Single swaps in a nanobody designed against a TonB C-terminal domain protein

The target was a TonB C-terminal domain-containing protein from Cytophagales, and the sequence used may represent only one of its domains. The binding site lay mostly on β-strands, with a loop alongside.

Target sequence: MTLKNYLPYLVLFLAFTFTAQQAIGQERIYKMAQNPPKPKRGLEAFHEHVTQNVQKYKSGARGNVFVQFVVEKDGKLSNIKVLKGVGNTNKAVIKALETAPRWLPGKQNGRPVRVQKILAVKIG

Starting nanobody: EVQLVESGGGLVQPGRSLTLSCAASGFTFSENFNGWYRQAPGKQRELVAAILFGAIDYADSVKGRFTISRDNAKNSIYLQMNSLRPEDTALYYCAAYDDSKSVWYWGQGTQVTVSS

Predicted starting complex, target first:
Amino acid sequence: MTLKNYLPYLVLFLAFTFTAQQAIGQERIYKMAQNPPKPKRGLEAFHEHVTQNVQKYKSGARGNVFVQFVVEKDGKLSNIKVLKGVGNTNKAVIKALETAPRWLPGKQNGRPVRVQKILAVKIG
Amino acid sequence: EVQLVESGGGLVQPGRSLTLSCAASGFTFSENFNGWYRQAPGKQRELVAAILFGAIDYADSVKGRFTISRDNAKNSIYLQMNSLRPEDTALYYCAAYDDSKSVWYWGQGTQVTVSS
């Protein structure tokens, strides 16, 4: 997008952040949120949404899906990575998370923050 | 300070078994994602085995041969590796995601070499 106005500062601060390369990325620190993010319609509805999307794609799919994602400040799910899927269904899992109803974002000191989550979803 | 410390790696012949251990300090494995990862020379790190609450799963290449387990009293996770093959040769890492702090912890790795 338009990062040009910050480029000199990014070069200087990249030199600072190279020692923190061991930490998870950057601009935003993944800290424990005082209020953790939650699916607005509850975890059961979220699991059902994922299950329906996966089984619509492959009706015989069974097993645990382990998925990592970020709950953004607006409740969208991003940076979706299937850590372990079932069969050849990873694309359907990613689509299910991309089309999921927005979550309630995590909050820290009253402000929405980005929070990384990992969930297991049992399919079938 | 959180530390994950792997042990149990070594040089073994094909078809043999090894048990890897990972002890945590400053962090509790229960209630959080735990995994064993491996990285062979020139390859990307891959998830081998995972446990989250009661759910357990494995990479297809090790299913039926490897077993992850957790001992909450010892705050440790284990990887039992049976029927080892040369392609299992890798640096094995213990990893955990602390959901409460939104941070990953990684061990330094233990080498497993499977060769005649």

On the target, the site comprised strand residues N64, F66, Q68, L83, K84 and V115 to A120, and loop residues I29 to M32. Numbering is sequential along each chain and follows no antibody scheme. All structures were modelled, and every outcome is a prediction drawn from the modelled interface, with nothing measured. Each swap was made in the nanobody and compared with the template, meaning the best design so far. The first template was the starting nanobody, which could not be placed reliably on the target.

In trial 1, F33R in CDR1 ranked worse than the template. The swap replaced an aromatic ring with a long, positively charged side chain. Neither design had a dependable binding geometry, so contacts could not explain the result.

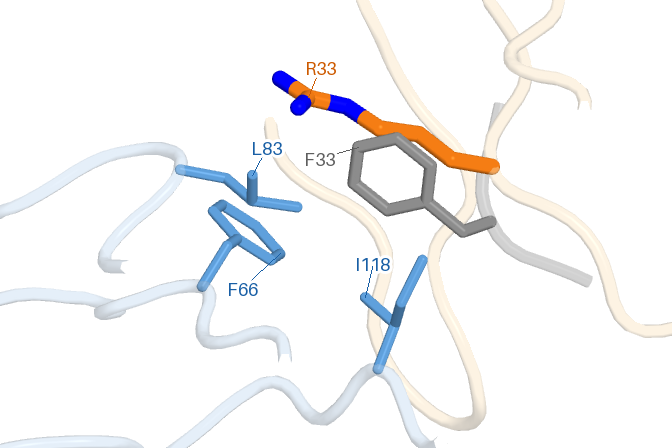
F33R, with the old side chain in gray, the new one in orange and target residues F66, L83 and I118 in blue. Here and below, any dashes link polar atoms that lie close in one sampled model; the text goes by what most predictions agree on, which may be fewer bonds.

Trial 2, F33H, was predicted to be deleterious. The placement remained uncertain with this smaller, more polar ring. Taken with the arginine result, it suggested a preference for a hydrophobic side chain at binder position 33.

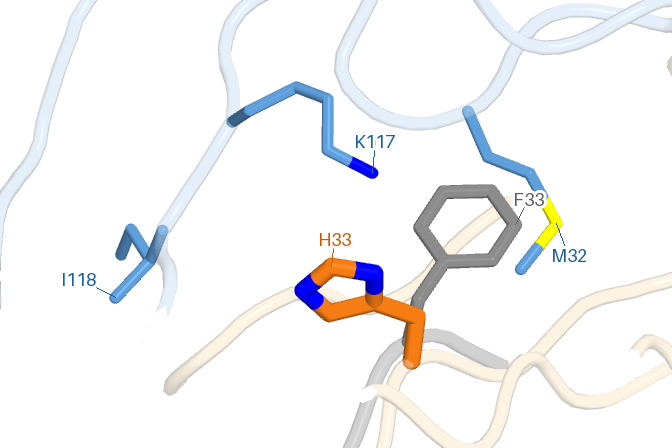
F33H in superposed designs, with target M32, K117 and I118.

Trial 3 introduced W104K in CDR3, and predicted affinity was lower. Exchanging a broad aromatic surface for a flexible, charged chain may have cost packing, but neither model was reliable enough to show this.

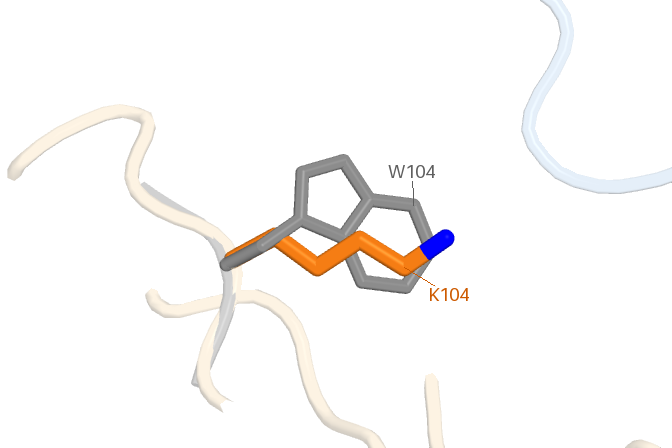
W104K in superposed designs, with no target residue close enough to draw.

In trial 4, Y97F in CDR3 ranked far better and became the template. The nanobody now adopted a well-defined position, with its F97 lying against target strand residues Q116, K117 and I118. Only a hydroxyl had been removed, and the plain ring probably suited the nonpolar surface offered by the isoleucine and the carbon stems of its neighbours.

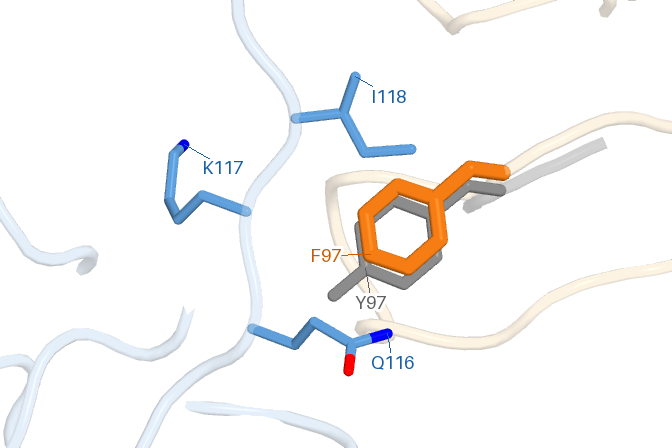
Y97F with target Q116, K117 and I118.

Trial 5, E31G in CDR1, had a positive predicted effect and was carried forward. Neither glutamate nor glycine made a persistent contact with the target, so the interface offered no direct explanation. Removing a charge or giving the loop more backbone freedom may have helped indirectly.

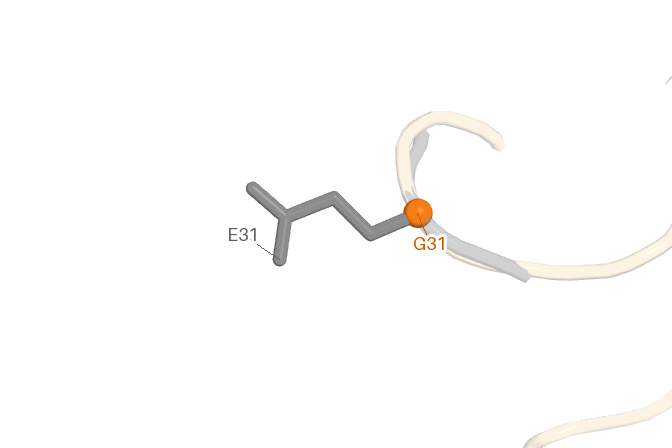
E31G, with no target residue close enough to draw.

In trial 6, A50M in CDR2 was predicted to be neutral and was not retained. Alanine rested against target F66, and the longer methionine also reached target K84. Elsewhere, the backbone of binder I56 lost its hydrogen bond to target N64, and binder W104 lost contact with target L83. The gains and losses may have cancelled.

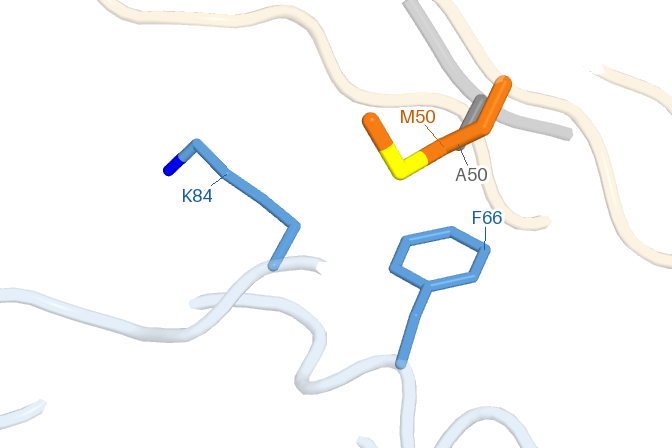
A50M with target F66 and K84.

Trial 7, A50W, ranked far worse. Where alanine had fitted against target F66, tryptophan left the nanobody without a reliable placement. Its large, rigid rings probably could not adapt to a space that had accepted flexible methionine.

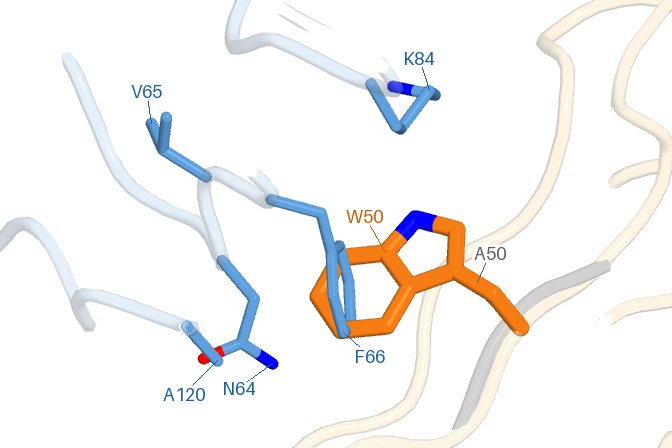
A50W in superposed designs, with target N64, V65, F66, K84 and A120.

Trial 8 tested the reversal F97Y, and predicted affinity was lower. Tyrosine still lay against target Q116 and I118 and added hydrogen bonds to the backbone and side chain of Q116, but it no longer packed against target K117. In this template, the new bonds apparently did not repay the lost packing and the cost of taking a hydroxyl out of water.

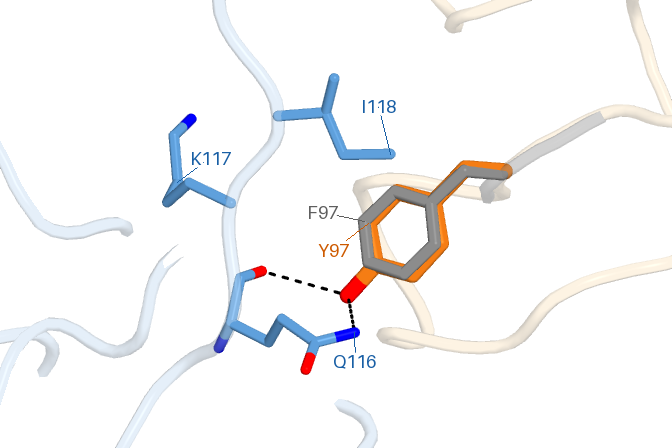
F97Y in superposed designs, with target Q116, K117 and I118.

In trial 9, A50S made the nanobody much less likely to bind, by the model. The contact of alanine with target F66 gave way to an uncertain placement of the whole binder. Serine is hardly larger than alanine and methionine had been tolerated, so polarity beside the target's ring was a likelier cause than size.

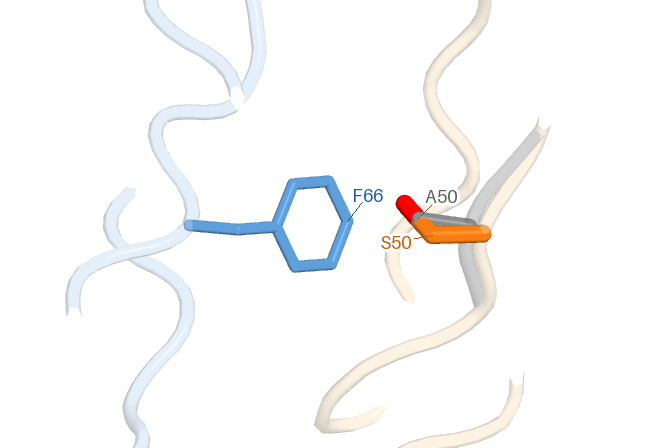
A50S in superposed designs, with target F66.

For trial 10, W104M, the predicted effect was strongly negative. Tryptophan had formed a hydrogen bond to target Q68 while packing against target L83 and I118, whereas methionine only grazed I118. Hydrophobicity alone seemed insufficient here, since methionine lacks both the breadth of the indole ring and its NH donor.

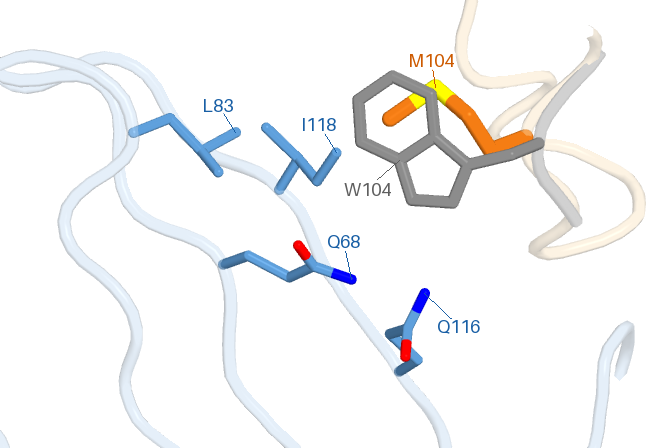
W104M with target Q68, L83, Q116 and I118.

Trial 11, L52K in CDR2, was predicted to be strongly deleterious. Leucine had nestled among target F66, I118, L119 and A120, and with lysine no dependable complex emerged. All of these target residues are nonpolar, so the patch probably could not accommodate a buried charge.

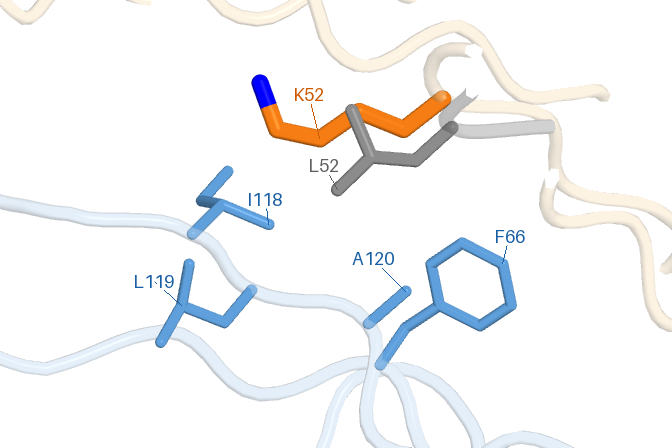
L52K with target F66, I118, L119 and A120.

In trial 12, S100R in CDR3 gave higher predicted affinity and joined Y97F+E31G in the template. Serine had only brushed target K31 and M32. Arginine lay against M32 and formed a main-chain hydrogen bond with its backbone, while a similar bond between binder S102 and target K31 was lost. The benefit may have come from a closer fit to the target loop, as the arginine formed no salt bridge.

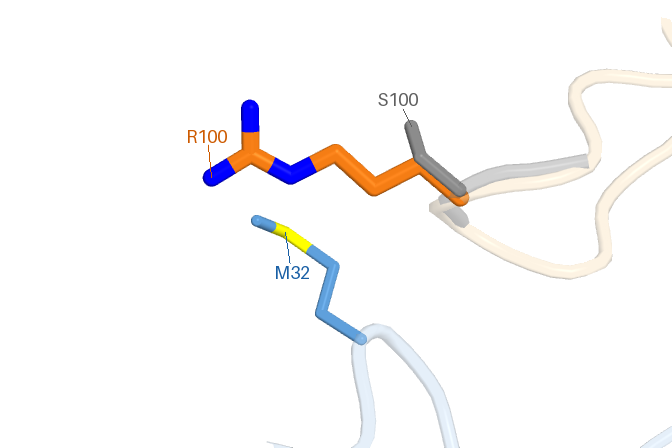
S100R with target M32.

Trial 13, K101E in CDR3, ranked worse. Both side chains packed against target M32, so the contacts did not account for the difference. Reversing the charge may have been unfavorable near the nanobody's own D98 and D99.

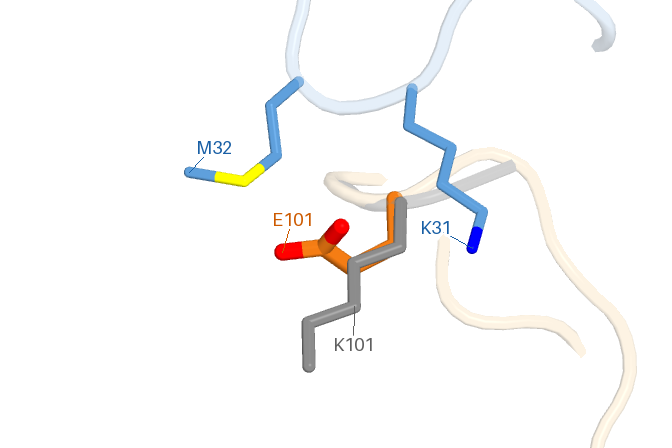
K101E with target K31 and M32.

Trial 14 repeated F97Y in the template carrying R100, and the ranking was essentially unchanged, so phenylalanine stayed. Tyrosine again exchanged packing against target K117 for hydrogen bonds to target Q116, and binder S102 lost its bond to the Q116 backbone. The contrast with trial 8 suggested that the cost of the hydroxyl depended on the rest of CDR3.

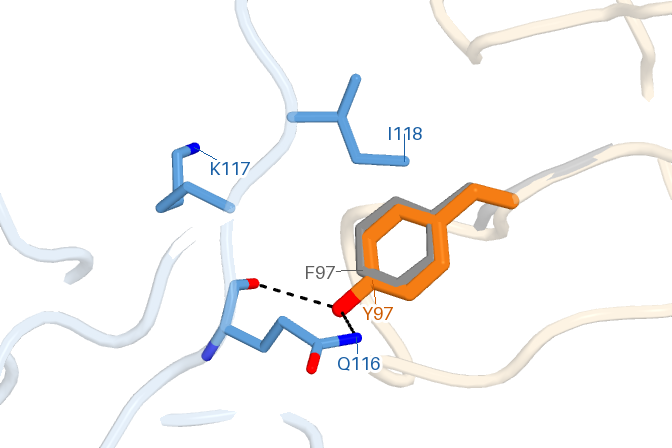
F97Y with target Q116, K117 and I118.

In trial 15, A55T in CDR2 had a negative predicted effect. Threonine kept alanine's contacts with target N64 and F66 and added target A120, but the backbone of binder I56 lost its hydrogen bond to N64. The branched side chain may have crowded this spot. The lost bond was unlikely to be the whole explanation, because A50M had broken it without a net penalty.

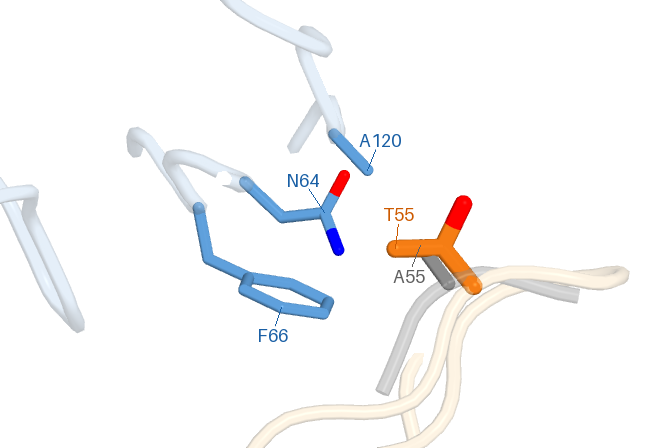
A55T with target N64, F66 and A120.

With F97V in trial 16, predicted affinity was far lower. Phenylalanine had spanned target Q116, K117 and I118, while the valine variant could not be positioned with confidence. Valine is nonpolar too, but was probably too short to cover this stretch of strand.

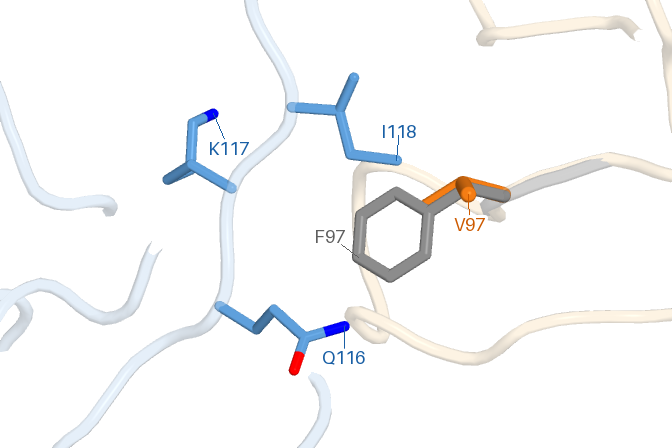
F97V in superposed designs, with target Q116, K117 and I118.

Trial 17, Y58F in CDR2, was predicted to be neutral, and the template kept tyrosine. Either ring made only glancing contact with target K84, consistent with a peripheral position where the hydroxyl contributed little.

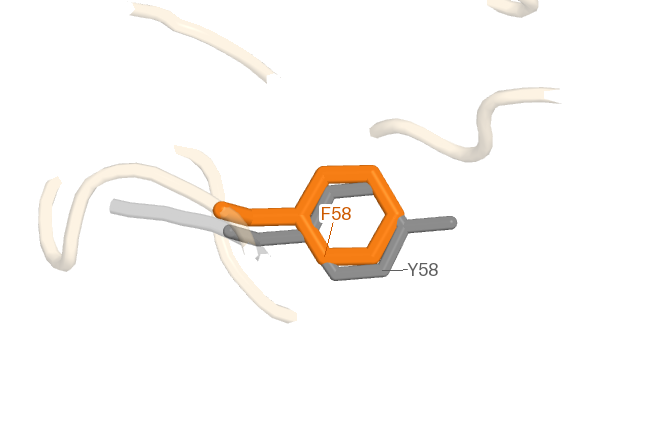
Y58F, with no target residue close enough to draw.

In trial 18, S102T in CDR3 ranked far worse. Serine had formed hydrogen bonds through its backbone to target K31 and through its side chain to the backbone of target Q116. Threonine instead bonded to the backbone of target Y30 and K31, and also made packing and main-chain contacts with K31. The extra methyl may have turned this part of CDR3 away from the strand, although losing the Q116 bond had been tolerated in trial 14.

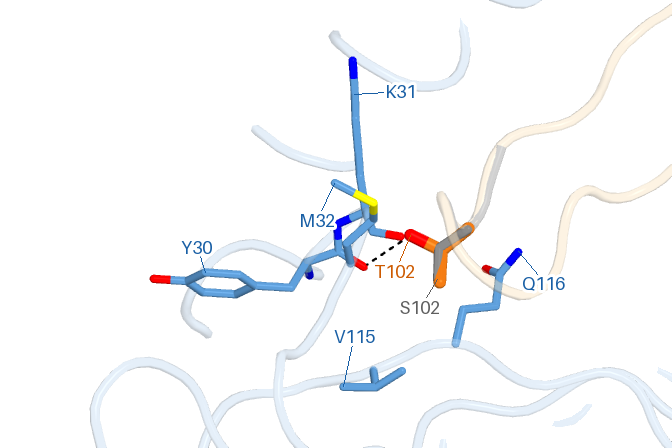
S102T in superposed designs, with target Y30, K31, M32, V115 and Q116.

The best design overall was E31G+Y97F+S100R. It ranked far better than the starting nanobody, and its interface was predicted with confidence.

Final nanobody: EVQLVESGGGLVQPGRSLTLSCAASGFTFSGNFNGWYRQAPGKQRELVAAILFGAIDYADSVKGRFTISRDNAKNSIYLQMNSLRPEDTALYYCAAFDDRKSVWYWGQGTQVTVSS

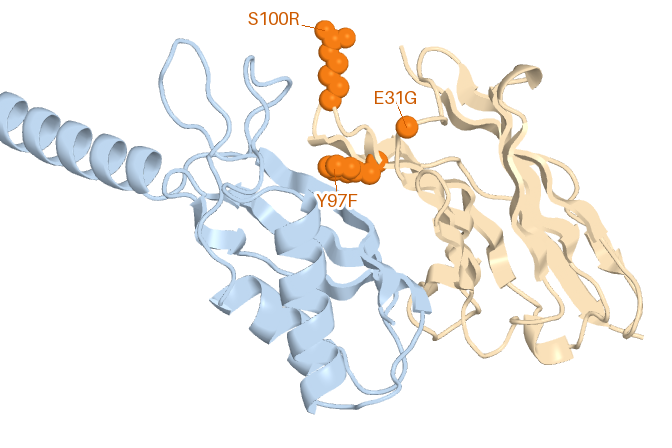
The final complex, with the target in pale blue, the binder in pale orange and the side chains that differ from the start as orange spheres.

Against this target, the predictions favored a binder that covered the hydrophobic strand surface around target F66, L83 and I118. Binder F33, A50, L52, A55, F97 and W104 carried this part of the interface. The preferred side chains were a nonpolar ring at 33, a small or flexible nonpolar residue at 50, leucine at 52, a small residue at 55 and tryptophan at 104. Position 97 called for an aromatic ring, with phenylalanine more dependable than tyrosine.

Around that core, the predictions favored binder R100 and K101 against target M32, serine at 102 linking the target's loop and strand, and glycine at 31, outside the contact surface. Binder D57 and D99 formed modelled salt bridges with target K84 and K117, respectively, although neither was varied. The choices to avoid, by the model, were charged or more polar replacements at binder positions 33, 50, 52 and 104, rigid bulk at 50, loss of the ring at 97 or 104, threonine at 55 or 102, and a negative charge at 101.